Substitutions in a minibinder against an archaeal DUF3467 protein

The site on this target, a DUF3467 domain-containing protein from unclassified Candidatus Bathyarchaeota, mixes aliphatic side chains and proline rings with acidic groups and exposed backbone. The chemical problem is to cover the nonpolar surface without cutting polar atoms off from water and leaving them unpaired. Structures and outcomes alike are computed, not measured, with each effect inferred from how a structure prediction model scores the interface.

Target sequence: MERKTRDLKIEVVRDDSYRTILVNGVFGGHRPGFFEAIVYTDEIIADDALSSMPPSPEQVKIKRVLQCRLVMDPVQAKSLLNWLSEHVSEYEKKFGKITLPGEIKLEKRELGYIG

Starting binder, a helical protein of 87 residues: SDEEKFQKIKSIAKILERMVLSYQNLIRSKDPEAQKLINDEHVALIIAVFNLFLSSLNKDTPEVRKLKKRIRKHLAIMQEVQRERQQ

Predicted structure:
């Protein structure tokens, strides 16, 4: 069935701070009344490691940059979960299974870390 | 110590591997917006760091051989991404 959803007049604008984040991970959790997801990107700091004499792998560092904090009421969090689940399922039908690195099952909710 | 160095290299390599797989997925996408997310300087940096790790892991143990094999695999992926971007 096709409907004309464009009859709904909602103004859509980009915020001045609108930007694209290539997510390297998320952490957070829930409290009574809300969920939080802190989105981060990782930067590699290797200038000193690569320029040392001799080069020094122990001087390689990861700078984890917190990009934004999403706060969602439980209804919004559940809606996002369902939306994402549907899109991941559709993606896998089109492009094949998504293989997660190494770890299966266990503890996926307790600390709220996706990295 | 040699063990602390090994564990640090292993820990950082795991973080880099996730970045490598992310870039691989982006370049396999035909979507122009997804491919704009690839930072060529970042790709070159990952390659340089993997080469540094490989040159620094000199012990001949099962654990070191396993880590070097993983690093070589992901290094090859990142080099392919770099080559495709240079066209």

Substitutions are always in the binder. Each mutant is made from, and compared with, the parent sequence, meaning the best design so far.

1. Y23->R in helix 1 and I46->V in helix 3 leave the score about level, and the parent sequence stays. Position 23 only grazes target L22, whether as tyrosine or arginine. Valine, a carbon shorter than isoleucine, reduces the contact with target I44 to a light touch, which suggests that close packing from position 46 is dispensable.

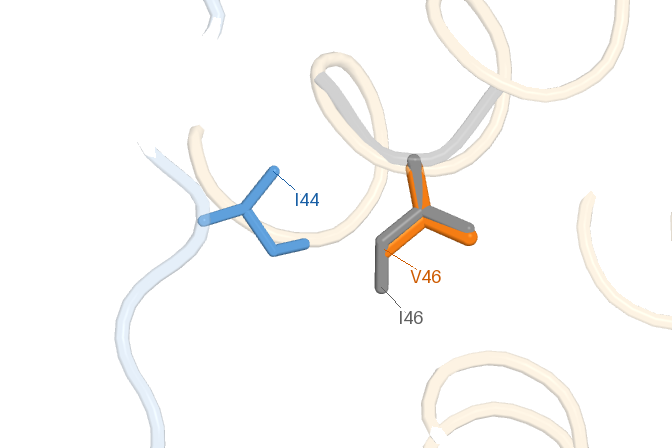
I46->V beside target I44, with the old side chain gray, the new one orange and target residues blue. Throughout, dashed lines are the polar contacts of just the one model drawn; a bond that most other predictions lack is treated as absent in the text.

2. M19->Q in helix 1 with L52->T in helix 3 is inferior by the score. M19 lies against target D42 and I44, whereas glutamine hydrogen bonds to the D42 backbone instead. L52 spans target A49, L50, P55 and P57, but the smaller, more polar threonine keeps only the prolines. Lost nonpolar coverage is a plausible cause, though neither substitution is isolated.

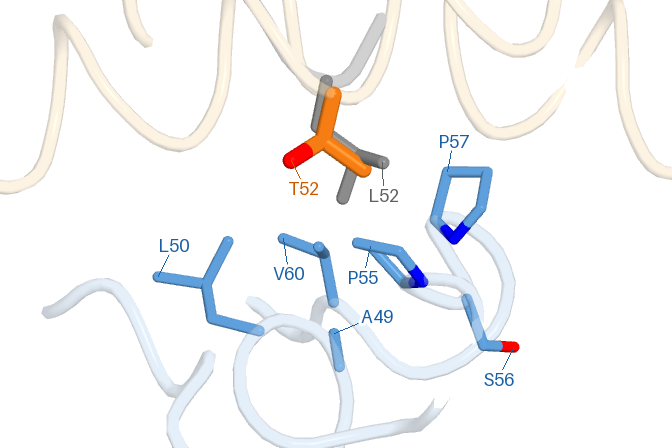
L52->T among target A49, L50, P55 and P57.

3. The mutant carrying A48->N and F53->L, both in helix 3, scores as inferior. Asparagine still meets target L50, as alanine does. The F53 ring covers target P57 and V60, while leucine merely brushes P57, and binder K8, I12 and I15 lose contacts too. The ring may help seat both helices, although a cost from polar asparagine cannot be excluded.

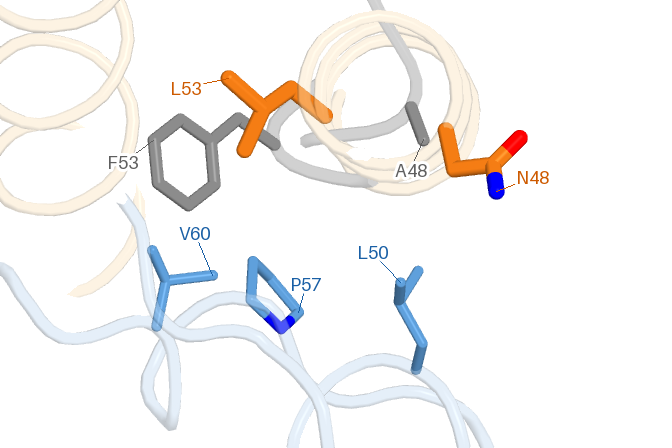
F53->L and A48->N with target L50, P57 and V60.

4. Pairing A48->H with L52->M in helix 3 gives an inferior score. Histidine retains target L50, and methionine reaches the same target residues as leucine, so the direct contacts do not explain the result. Elsewhere, binder I15 parts from target D42 and binder V49 from target V60, perhaps because the longer side chains shift the fit.

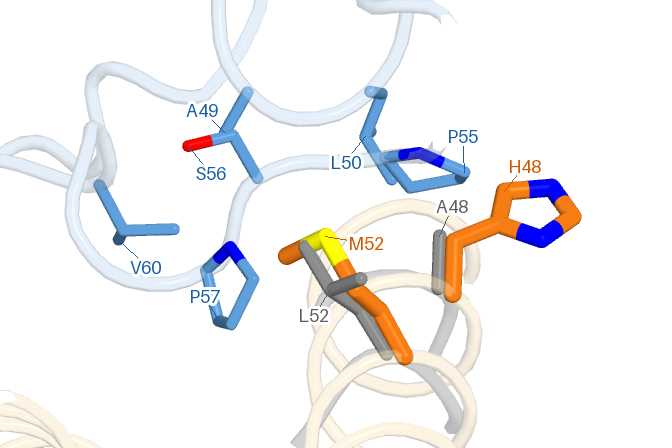
L52->M and A48->H near target A49, L50, P55 and P57.

5. With L52->F and F53->Y, neighbors in helix 3, the mutant is inferior by the score. Both positions keep their partners, and F52 adds target S56. However, binder A48 loses target L50 and binder R18 no longer rests against target G115. Extra bulk here may be accommodated at the expense of other parts of the interface.

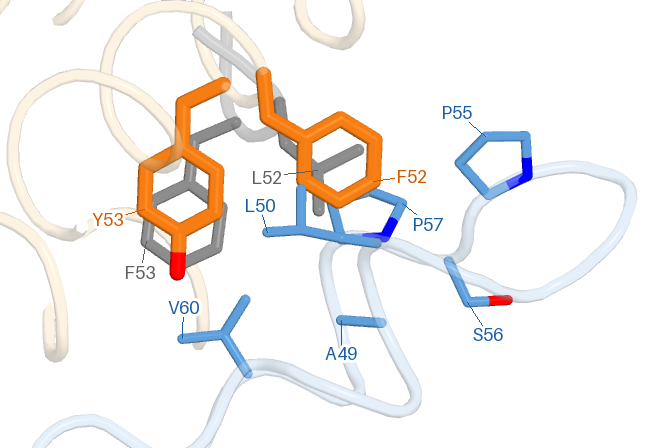
L52->F and F53->Y with target A49, L50, P55, S56, P57 and V60.

6. L16->I and L26->A, both in helix 1, prove inferior by the score. Isoleucine preserves the contact with target I44, but alanine is too short to reach target L22 as L26 does. Uncovering that leucine could account for the drop, as could placing a beta-branched residue, less suited to a helix, at position 16.

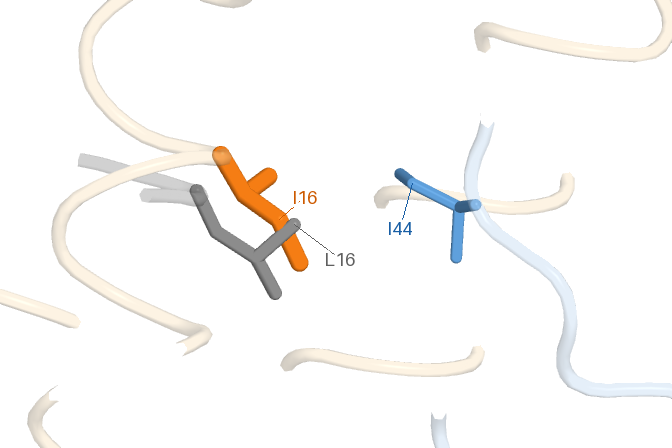
L16->I next to target I44.

7. K5->L in helix 1 and A34->G in helix 2 make a mutant that is superior by the score, and it becomes the parent sequence. K5 rests on target P57; leucine lies against both P57 and E58. Binder N25 gains a hydrogen bond to target Y91, while binder I9 and L26 loosen their contacts. Position 34 has no lasting target contact in either form, so nonpolar packing at position 5 is the likelier, though unproven, source of the gain.

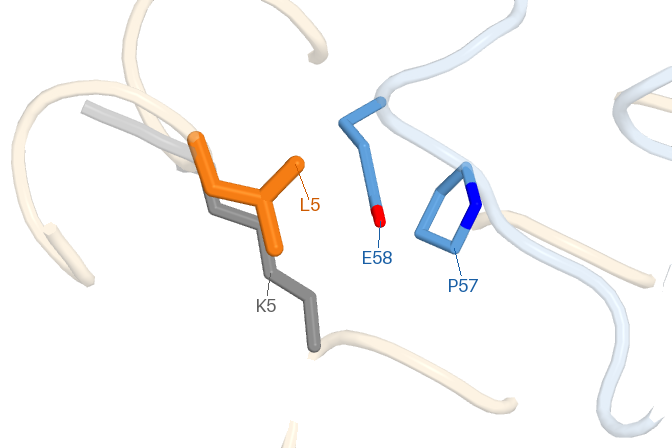
K5->L alongside target P57 and E58.

8. By the score, S22->Y in helix 1 with L52->Y in helix 3 is far inferior. Y22 settles against target L22, which serine scarcely reaches. Y52 extends the leucine's contacts to target S56 and V60 and hydrogen bonds to the target backbone at A49 and S56. Yet binder R18, N25 and I46 all lose interactions, suggesting that the large rings gain local contact by displacing the rest of the binder.

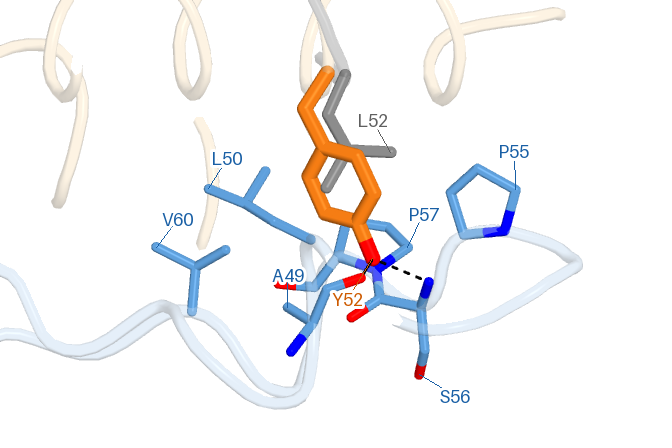
L52->Y amid target A49, L50, P55, S56, P57 and V60.

9. An inferior score follows from L26->A in helix 1 and L45->M in helix 3. Alanine gives up what is now a faint touch on target L22. Methionine keeps target I44 and adds A46, but binder M19 and I46 come away from I44. Crowding there is possible, though L26->A, shared with mutant 6, is also suspect.

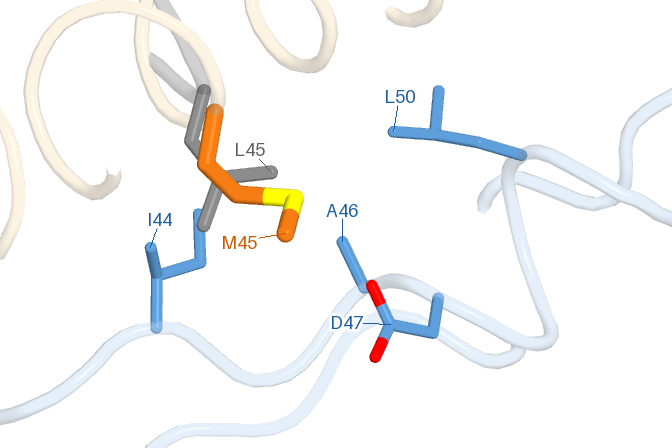
L45->M with target I44, A46, D47 and L50.

10. I12->R in helix 1 plus L45->F in helix 3 is far inferior by the score. Arginine exchanges the isoleucine's packing against target V60 and I62 for a hydrogen bond to the V60 backbone, and binder K8 loses its backbone bonds to target E58 and V60. Phenylalanine leaves target I44 for L50. Charge on a nonpolar patch and a ring too large for the leucine's place could each be responsible.

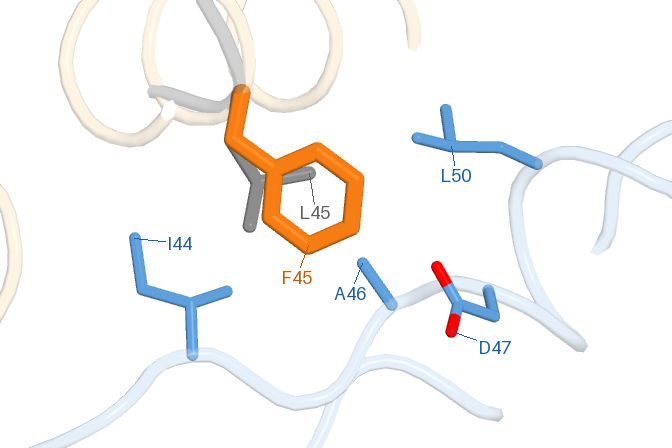
L45->F near target I44, A46, D47 and L50.

11. N25->W in helix 1 and I46->E in helix 3 score about the same as the parent sequence and are not kept. Tryptophan replaces the hydrogen bond to target Y91 with packing against it. Glutamate still lies on target I44, presumably through its methylene groups. Together with mutant 1, this marks position 46 as apparently tolerant.

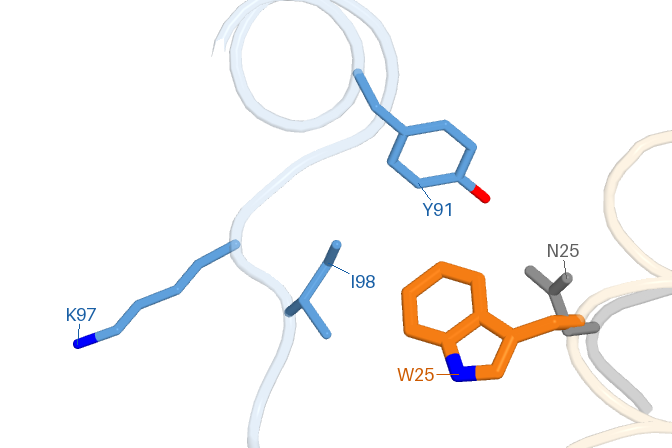
N25->W beside target Y91, K97 and I98.

12. The helix 1 pair L5->D and I15->S is inferior by the score. Aspartate abandons the leucine's packing against target P57 and E58 and puts a negative charge close to the E58 carboxylate. Serine holds neither target D42 nor I62, both of which I15 covers. Repulsion and lost packing are each reasonable explanations.

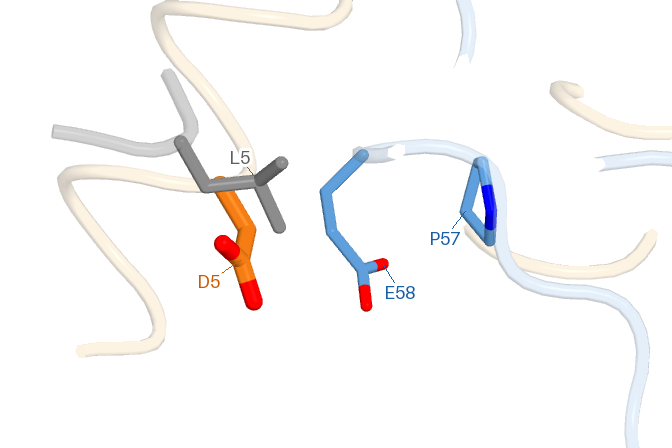
L5->D next to target P57 and E58.

13. Combining K8->V in helix 1 with S56->Y in helix 3 yields an inferior score. K8 lies along target E58 and hydrogen bonds to the backbone of E58 and V60; valine has no side-chain donor and loses touch with the target. Tyrosine keeps the serine's contact with target P57 and bonds to the P55 backbone. That new bond may fail to repay the loss, or the ring may carry its own cost.

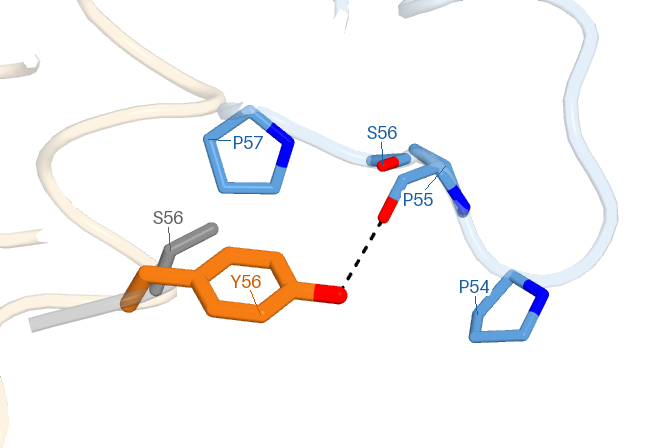
Binder S56->Y with target P54, P55, S56 and P57.

14. Introducing N25->Y in helix 1 and H42->E in helix 3 gives a superior score, and both pass into the parent sequence. Tyrosine trades the hydrogen bond to target Y91 for glancing contact with Y91, I98 and T99. H42 rests against target I44, whereas glutamate only skims target D42 and I44. Binder L26 regains target L22, but these light contacts do not clearly explain the gain or assign it to either substitution.

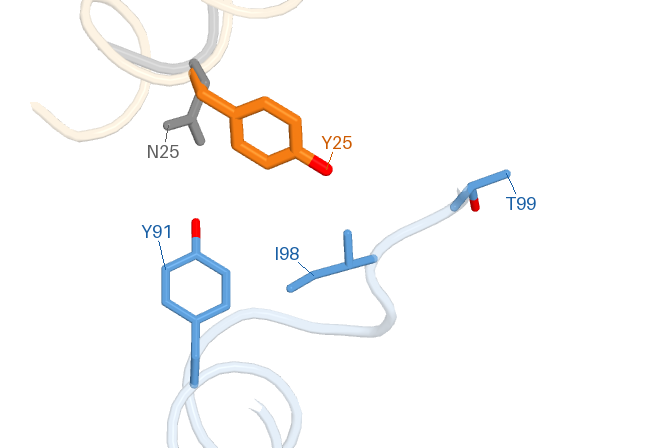
N25->Y near target Y91, I98 and T99.

15. The score is essentially unchanged by M19->K in helix 1 and I38->V in a loop, so the parent sequence stands. Lysine lies across target D42 and I44 like methionine, and adds hydrogen bonds to target N24 and the D42 backbone. Its long aliphatic stem probably stands in for methionine, with the new bonds perhaps offsetting the cost of desolvating its charge. Position 38 stays off the target.

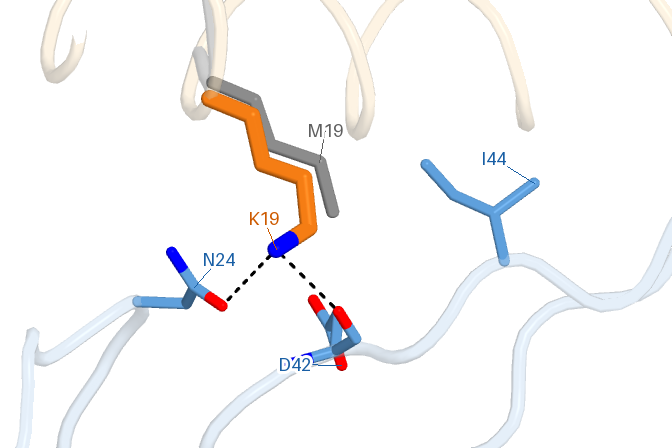
M19->K with target N24, D42 and I44.

16. K8->H and M19->K, both in helix 1, are on a par with the parent sequence by the score and are not adopted. Histidine reproduces the contact of K8 with target E58 and its backbone bonds to E58 and V60, while K19 behaves as in mutant 15. Set against valine in mutant 13, this suggests that position 8 needs a hydrogen bond donor more than lysine itself.

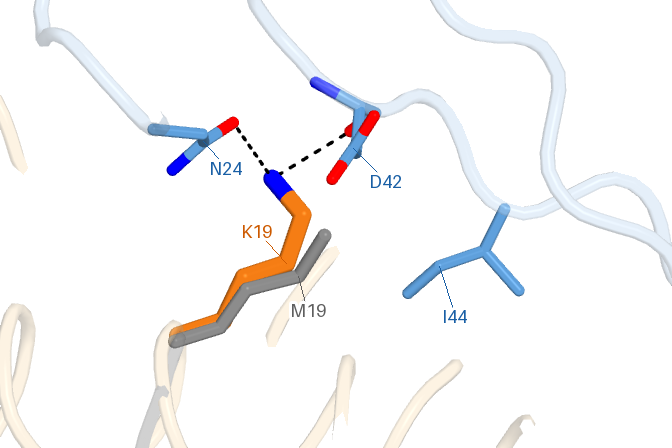
M19->K in this mutant, beside target N24, D42 and I44.

17. With K8->H in helix 1 and L45->T in helix 3, the score holds about steady and the parent sequence is retained. Histidine again preserves the backbone bonds to target E58 and V60. Threonine maintains the leucine's contact with target I44, plausibly through its methyl group. Position 45 thus seems to accept a smaller residue, whereas methionine and phenylalanine appear only in inferior mutants.

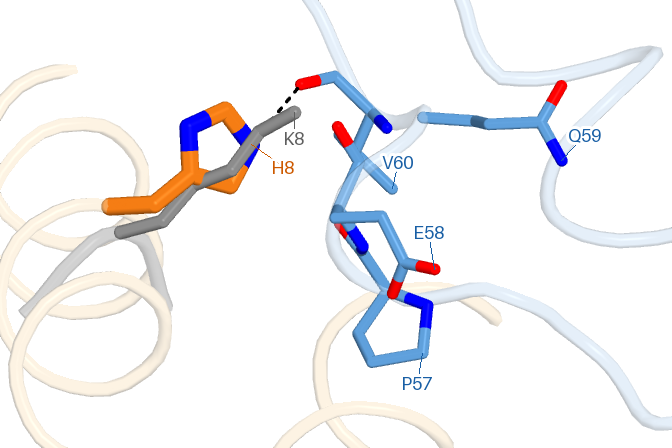
K8->H along target P57, E58, Q59 and V60.

18. N58->T in a loop and R70->S in helix 4 make no appreciable difference to the score, and neither is carried forward. These positions have no persistent target contact before or after, which fits the outcome. Binder Y25 settles more closely against target Y91, without evident benefit.

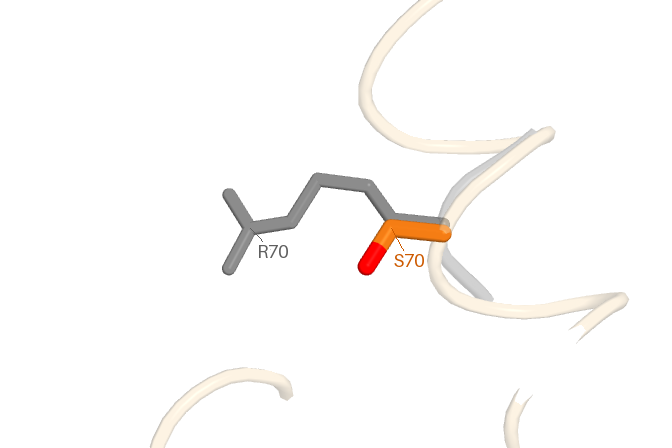
R70->S, with no target residue near enough to be drawn.

The best design overall is mutant 14, which carries K5->L, N25->Y, A34->G and H42->E. It is superior to the starting binder by the score, and its interface is predicted with confidence, although real binding is untested.

Final sequence: SDEELFQKIKSIAKILERMVLSYQYLIRSKDPEGQKLINDEEVALIIAVFNLFLSSLNKDTPEVRKLKKRIRKHLAIMQEVQRERQQ

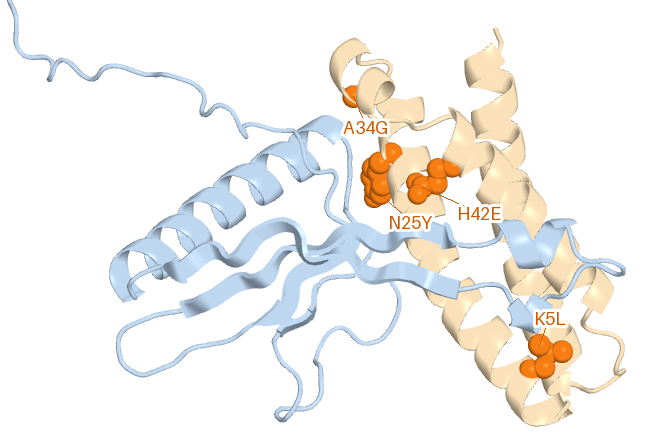
The final complex, with the target pale blue, the binder pale orange and the side chains that differ from the start as orange spheres.

The predictions favor a largely nonpolar face built from binder helices 1 and 3. In helix 1, aliphatic I12 and I15 cover the target around V60, I62 and D42, L16 meets target I44, and L26 reaches target L22. In helix 3, they favor small A48 against target L50, V49 against target V60, leucine at 52 between target L50, P55 and P57, and phenylalanine at 53 over target P57 and V60. Every mutant that replaces L52 is inferior, though each also carries another substitution.

Around this core, the predictions favor leucine at binder position 5 and a donor such as lysine or histidine at 8 for the target backbone at E58 and V60, while binder R18 bonds to the backbone of target G115. Position 19 suits a long chain, methionine or lysine, that can span target D42 and I44. Binder Y25 and E42 are favored as a pair, position 45 accepts leucine or threonine, and position 46 is permissive.

With the caution that substitutions come in pairs, the predictions argue against an acid beside target E58, a charge at binder position 12, short side chains at 15 and 26, and added bulk at 45, 48 or 52. They favor preserving the fit of both helices over adding local contacts or hydrogen bonds that disturb it.